# Nanobody design against Arachidicoccus MoaD

The target was MoaD from Arachidicoccus, the small sulfur-carrying subunit of molybdopterin synthase. The site covered a largely hydrophobic set of strand residues, the neighbouring loops and the C-terminal tail.

Target sequence: MNAEAEVLFFGNLTEVTGESSIRLWDVEDTDSVEQIVLNRYPELRKQMYLIALDRQLIHTNRLLKNNHTIAFMPPFSGG

Starting nanobody (VHH): EVQLVESGGGLVQAGGSLRLSCVASGITLEDRITAWYRQPPGNERDWVATIFDDWTFYADSVKGRFTVSRDNAKNTLYLQMNSLEPEDTATYYCWDYQDDIWGQGTLVTVSS

The two are predicted to dock like this:
Amino acid sequence: MNAEAEVLFFGNLTEVTGESSIRLWDVEDTDSVEQIVLNRYPELRKQMYLIALDRQLIHTNRLLKNNHTIAFMPPFSGG
Amino acid sequence: EVQLVESGGGLVQAGGSLRLSCVASGITLEDRITAWYRQPPGNERDWVATIFDDWTFYADSVKGRFTVSRDNAKNTLYLQMNSLEPEDTATYYCWDYQDDIWGQGTLVTVSS
């Protein structure tokens, strides 16, 4: 039972990762996606960011059931 | 050069509505991350809402009451504020993430 996620990077995060989007397969929750992303792009660990799942900000782990869009974004509360 | 100019603030009774505008010049708001912040009297600036592309995000305190939108033809960012409460009293600012540009602010006062 494997979900796919399109992962998007916005603002300065596109420069940190070098990509505007990537696709991940075989992911089960948003924490797993975050860990895969941080392992692939270690410099992102030095950045402040927010995560959105299907256009909704999340603050806790969410299960992924189907294809999803997960966005990494700069923080909205100022720097 | 680049300017963001807010307008639409004023005095309103609790339960009322206002629509704020932020007109941009020197940049095109389409495809930018833009946001509304507010600074209550004597307090720090707080995030209110963000729009980029057709994605919108809201602070918990305003969800269901405020709507952020953008009119690309007018190069204008909007904040529709409904069901206003005295706690919404603040100077409201628009902000462009990419160039880190702030407007001058527009004061909203909500009376009880």

All structures and binding outcomes here were computed, and none came from an experiment. Residues are numbered sequentially along each chain, not by an antibody scheme.

In the starting model, the binder's CDR2 lay across the target's strands and Arg55, its framework residues Tyr37 and Trp47 met the tail around Phe76, and its CDR3 reached target Asn12. Each candidate was made from, and compared with, the incumbent, the best design up to that point.

1. Phe57Trp in CDR2 and Tyr97Phe in CDR3 together reduced predicted binding. Binder Phe57 had rested against target Ala52, Arg55, Leu57, Met73 and Phe76, while Tyr97 had hydrogen-bonded to target Asn12. One swap enlarged a ring and the other removed a hydroxyl, but the candidate could not be placed reliably, and their effects could not be separated.

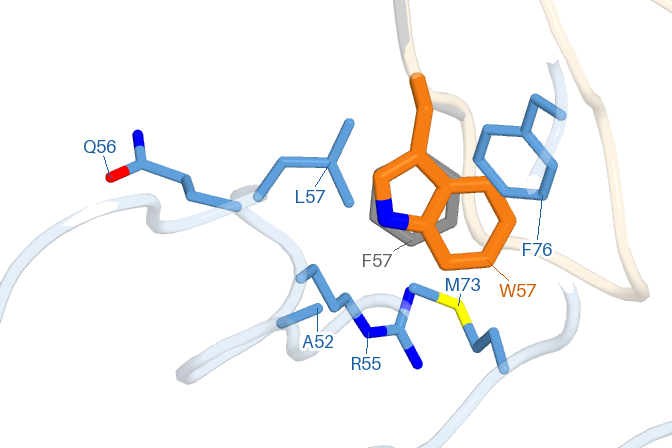
Phe57Trp overlaid on the earlier pose near target Arg55, Met73 and Phe76, with the old side chain gray, the new one orange and target residues blue. Here and below, any dashes link polar atoms that lie close in one sampled model; the text counts only contacts that most of the models share.

2. With Phe52Gly in CDR2, predicted affinity decreased. The ring had covered target Phe10 and Met73, and no dependable binding mode emerged without it. Glycine probably left this greasy patch uncovered and may also have loosened the loop.

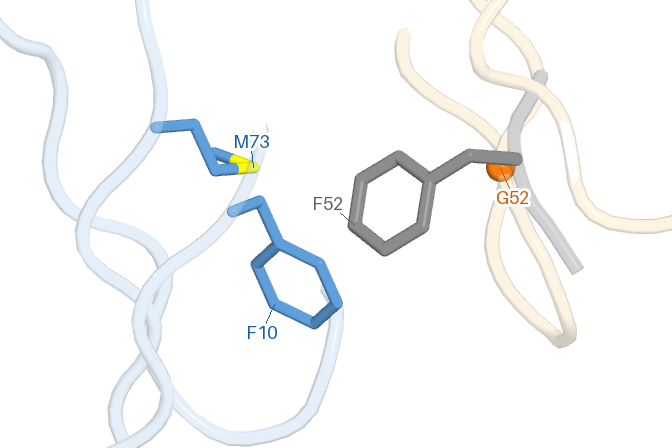
Phe52Gly overlaid on the earlier pose beside target Phe10 and Met73.

3. Phe57Val in CDR2 came out behind in the prediction. Its pose was uncertain, but a short, branched side chain plausibly could not span the target surface from Ala52 and Arg55 to Met73 and Phe76 as the ring had.

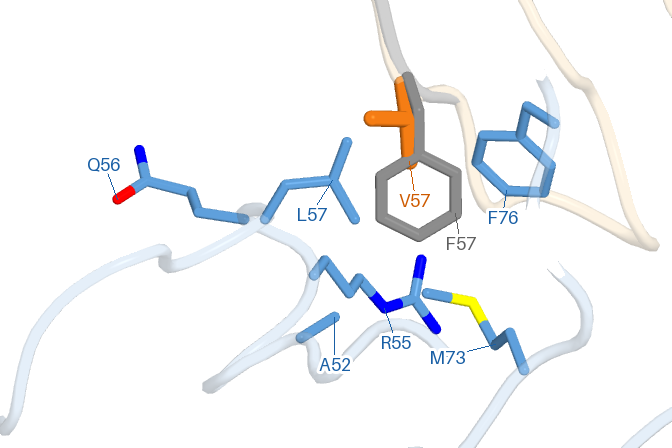
Phe57Val overlaid on the earlier pose near target Ala52, Met73 and Phe76.

4. Ile33Ser in CDR1 left predicted binding about unchanged and was not kept. Isoleucine had made a nonpolar contact with target Pro74. The small, polar serine gave no trustworthy pose, so the contacts did not explain this tolerance.

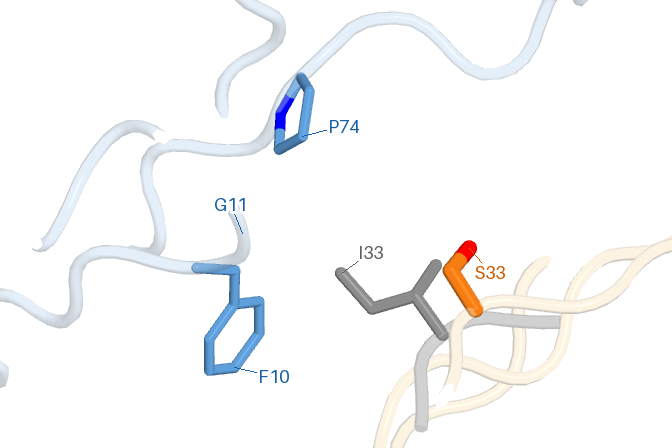
Ile33Ser beside target Phe10, Gly11 and Pro74.

5. Tyr97Phe alone came out roughly level with the incumbent, which stayed. The CDR3 ring still met target Pro74 but lost its contacts with Gly11 and Asn12, hydrogen bonds included. Those bonds apparently added little, which pointed to Phe57Trp as the likelier liability in candidate 1.

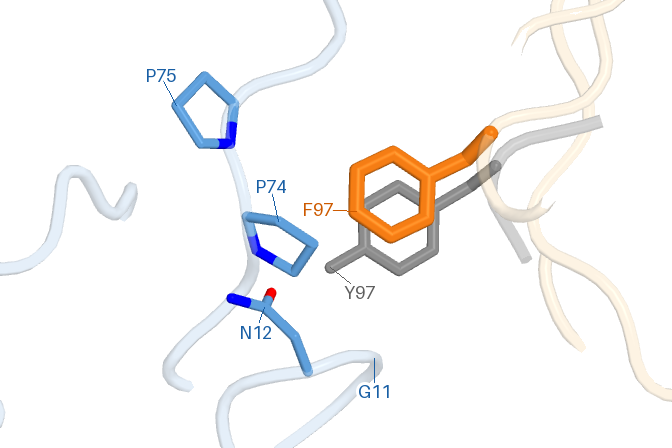
Tyr97Phe near target Gly11, Asn12 and Pro74.

6. Trp55Tyr in CDR2 was expected to reduce affinity. The indole had lain against target Arg55, Thr69 and Ala71, whereas the tyrosine candidate had no well-defined placement. A smaller ring with a polar tip may have covered that surface less well.

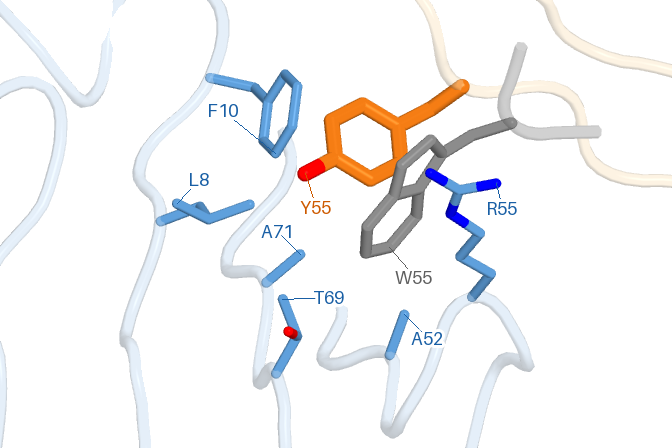
Trp55Tyr among target Arg55, Thr69 and Ala71.

7. Pairing Asp54Glu with Trp55Tyr in CDR2 also reduced predicted binding. Binder Asp54 had held target Arg55 through a salt bridge and a backbone hydrogen bond. Glutamate kept the charge on a longer arm, but its own effect was unclear, since the pose was unreliable and Trp55Tyr had already lost ground alone.

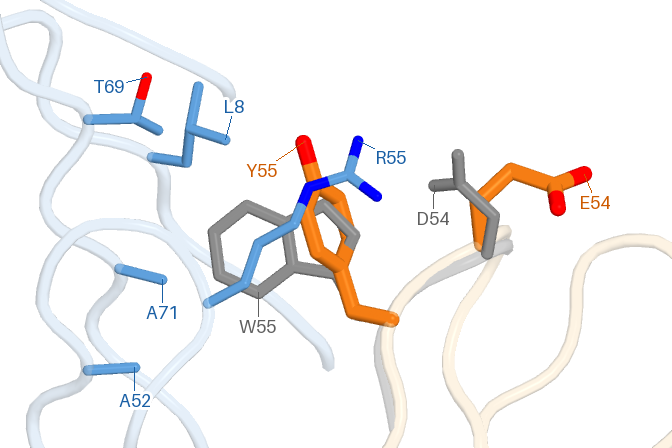
Asp54Glu and Trp55Tyr overlaid on the earlier pose near target Arg55, Thr69 and Ala71.

8. Phe52Val increased predicted affinity, and this candidate became the incumbent. Valine kept the CDR2 contact with target Phe10 and gave up the one with Met73. Given the setback with glycine, the position seemed to need some hydrophobic bulk, but less than a phenyl ring.

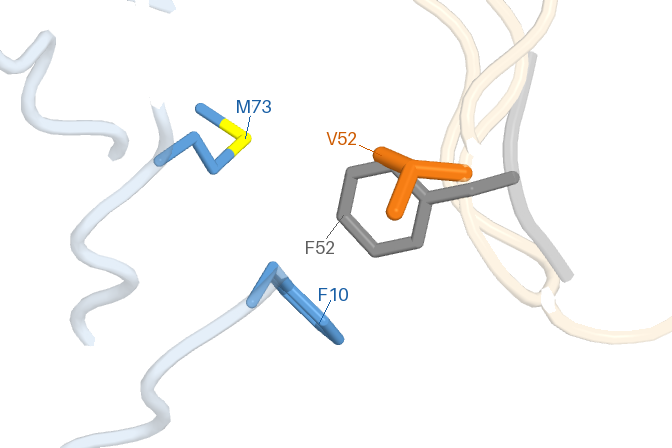
Phe52Val beside target Phe10 and Met73.

9. Tyr97Val in CDR3 came out ahead in the prediction and was carried forward. Valine stayed against target Pro74 without the hydrogen bond to Asn12. Binder Gln98 gained contact with target Gly11, and binder Trp47 with target Leu57, suggesting that the compact side chain let other residues settle closer.

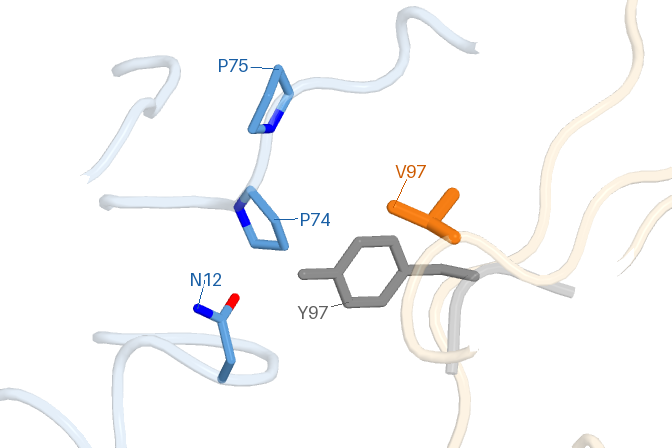
Tyr97Val near target Asn12, Pro74 and Pro75.

10. After Trp55Phe in CDR2, predicted affinity decreased sharply. In the incumbent, tryptophan had reached target Leu8, Ala52, Arg55, Thr69 and Ala71, and its replacement yielded no convincing complex. With both smaller aromatics behind, the breadth of the indole appeared to matter.

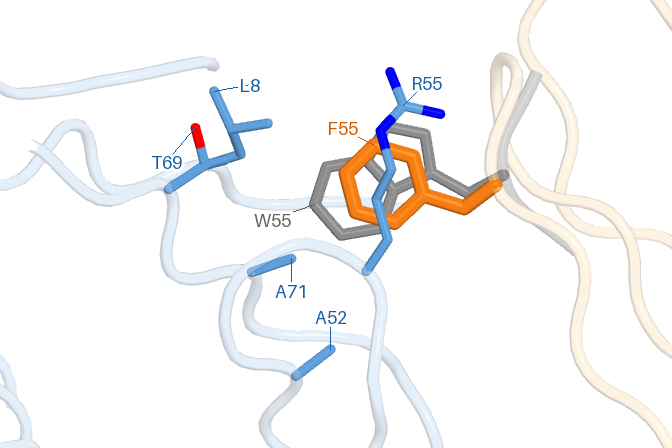
Trp55Phe among target Leu8, Ala52, Arg55, Thr69 and Ala71.

11. Val52Phe with Asp54Glu, both in CDR2, greatly reduced predicted binding. Valine had touched target Phe10 and aspartate had paired with target Arg55, but the new side chains could not be located with confidence. Undoing the gain of candidate 8 probably contributed, leaving glutamate's share unknown.

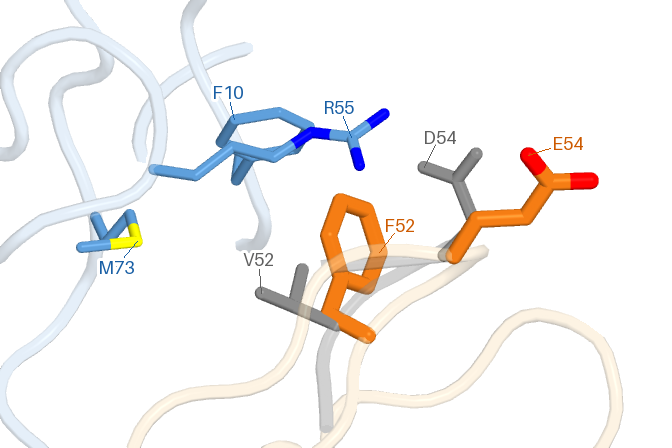
Val52Phe and Asp54Glu near target Phe10, Arg55 and Met73.

12. Gln98Glu in CDR3 made little difference to predicted affinity, so glutamine remained. Both side chains, alike in shape, touched target Gly11, and the charge found no partner. Binder Tyr37 lost a hydrogen bond to the target's Gly78 backbone and binder Trp47 left target Leu57, at no evident net cost.

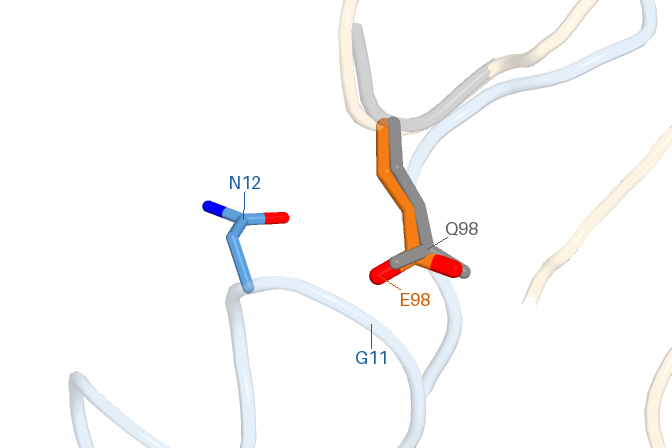
Gln98Glu beside target Gly11 and Asn12.

13. Trp95Gly and Asp100Thr in CDR3 were together expected to enhance affinity, and both entered the incumbent. Tryptophan had pressed against target Phe76, Ser77 and Gly78, while glycine made no lasting contact. Thr100 grazed target Gly79, where aspartate had had no steady partner. Binder Gln98 now lay against target Asn12 and hydrogen-bonded to its backbone and side chain, so the benefit may have come from a reseated loop.

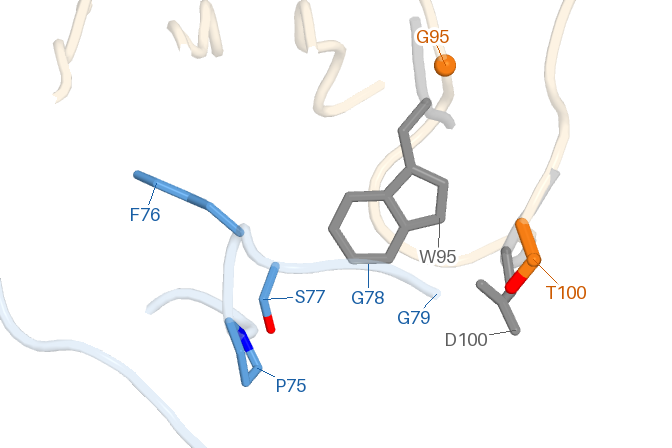
Trp95Gly and Asp100Thr along target Pro75 to Gly79.

14. Val97Ser in CDR3 fell far behind in the prediction. Valine had by now been sitting against target Phe76, whereas serine only brushed Pro75, Phe76 and Ser77. Binder Gln98 also lost its hold on target Asn12. The small polar residue probably removed a hydrophobic support for the loop.

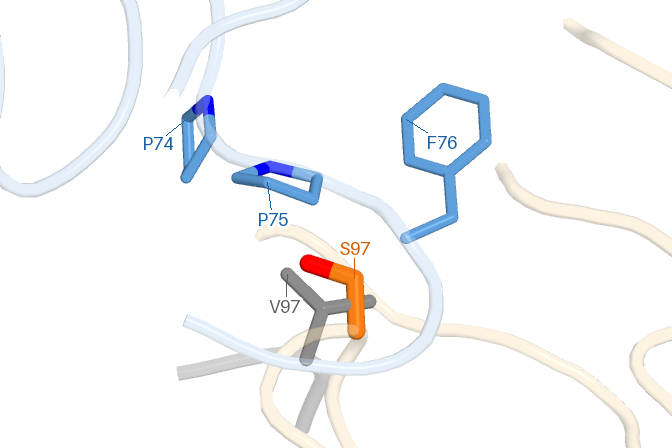
Val97Ser near target Pro74, Pro75 and Phe76.

15. Thr50Ile in CDR2 caused a large decrease in predicted affinity. Either residue contacted target Phe76, but with isoleucine, binder Gln98 lost a hydrogen bond to target Asn12 and its contact with Pro74. The extra bulk may have shifted the binder, although the local contact did not explain so large a loss.

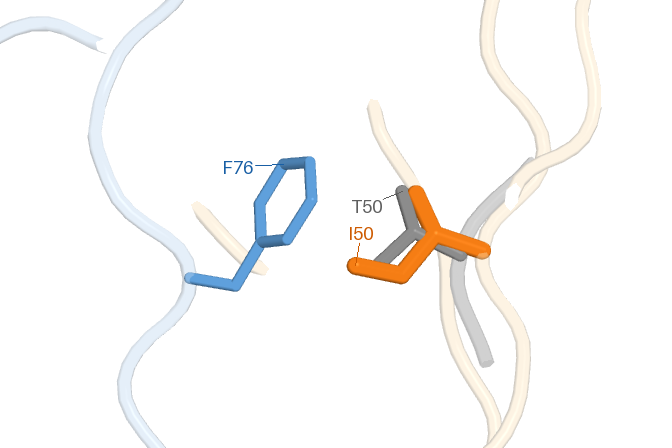
Thr50Ile beside target Phe76.

16. With Asp54Asn and Phe57Leu in CDR2, predicted binding was much reduced. Neutral asparagine hydrogen-bonded to target Arg55 but could not form the salt bridge. Leucine retained target Arg55, Gln56, Met73 and Phe76 while losing Ala52 and Leu57, though binder Trp47 picked up the latter. Either swap, or both, could have been responsible.

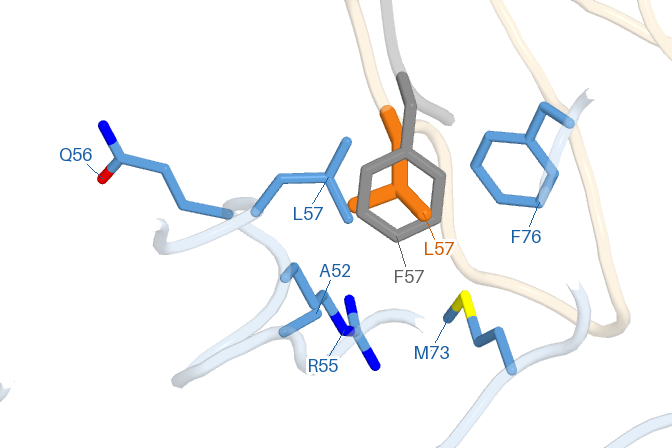
Phe57Leu among target Ala52, Arg55, Leu57, Met73 and Phe76.

17. Gly95Trp, which restored the CDR3 tryptophan while keeping Thr100, was expected to reduce affinity substantially. Unlike glycine, the indole touched target Gly78, and binder Ile33 and Tyr37 gained contacts with the tail. However, binder Val97 moved from target Phe76 to Pro74, and Gln98 lost its hydrogen bonds to target Asn12. This supported glycine as the main source of the gain in candidate 13, perhaps by making room.

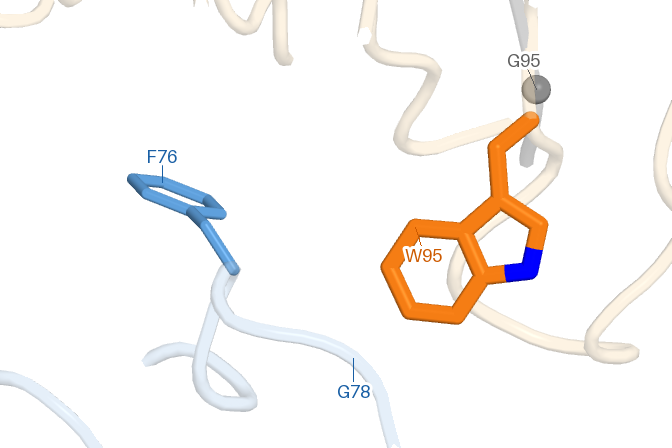
Gly95Trp near target Phe76 and Gly78.

18. Val97Phe in CDR3 strongly decreased predicted affinity. The ring lay on target Pro74 and Pro75 instead of Phe76, and binder Gln98 again parted from target Asn12. Phenylalanine had earlier matched tyrosine, but it seemed too large for the arrangement that valine allowed.

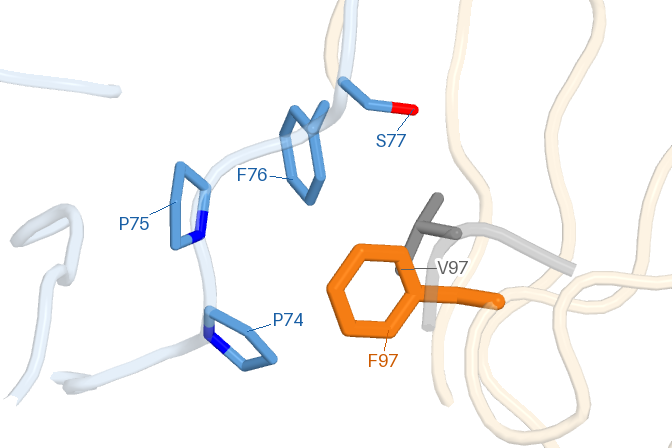
Val97Phe along target Pro74 to Ser77.

19. Phe57Tyr in CDR2 came out far behind in the prediction. Phenylalanine had nestled among target Ala52, Arg55, Gln56, Leu57, Met73 and Phe76. No reliable pose was found for tyrosine, whose hydroxyl may have been costly to fit and bury in this mostly nonpolar space.

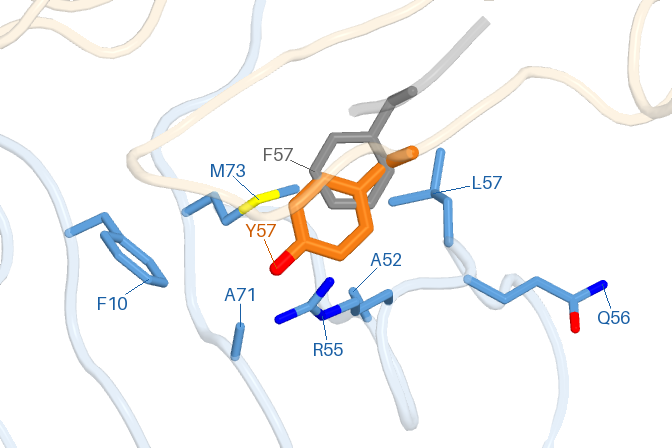
Phe57Tyr among target Phe10, Ala52, Arg55, Leu57 and Met73.

The best design overall was candidate 13, which carried Phe52Val, Trp95Gly, Tyr97Val and Asp100Thr. Its predicted binding was greatly improved over the start, and its interface was modelled with confidence.

Final sequence: EVQLVESGGGLVQAGGSLRLSCVASGITLEDRITAWYRQPPGNERDWVATIVDDWTFYADSVKGRFTVSRDNAKNTLYLQMNSLEPEDTATYYCGDVQDTIWGQGTLVTVSS

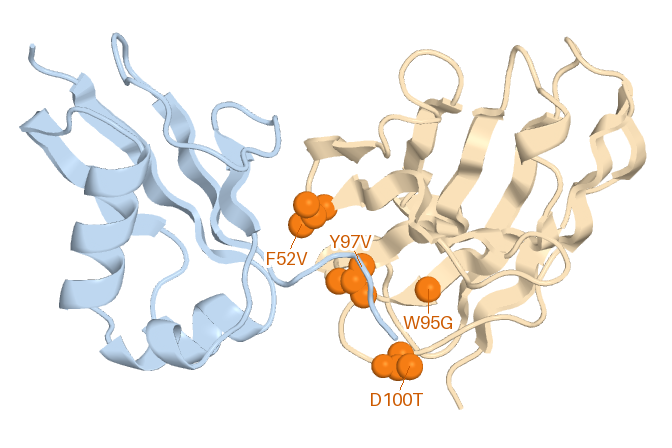
The final complex, with the target pale blue, the binder pale orange and side chains that differ from the start as orange spheres.

The predictions favored a binder anchored by CDR2. Binder position 57 was best served by phenylalanine between target Ala52, Leu57, Met73 and Phe76, and position 55 by a broad tryptophan over target Thr69 and Ala71. Position 52 preferred a compact valine on target Phe10 to either glycine or a ring. Binder Asp54 supplied a negative charge for target Arg55, although it was never swapped alone.

Around target Phe76, the favored design used binder Tyr37 and Trp47, neither of which was varied, together with Thr50 and a small hydrophobic Val97. Glycine at binder position 95 appeared to leave room for Gln98 to hydrogen-bond to target Asn12. The predictions argued against replacing binder Trp55 or Phe57, adding bulk at positions 50, 95 or 97, or putting a polar serine at 97.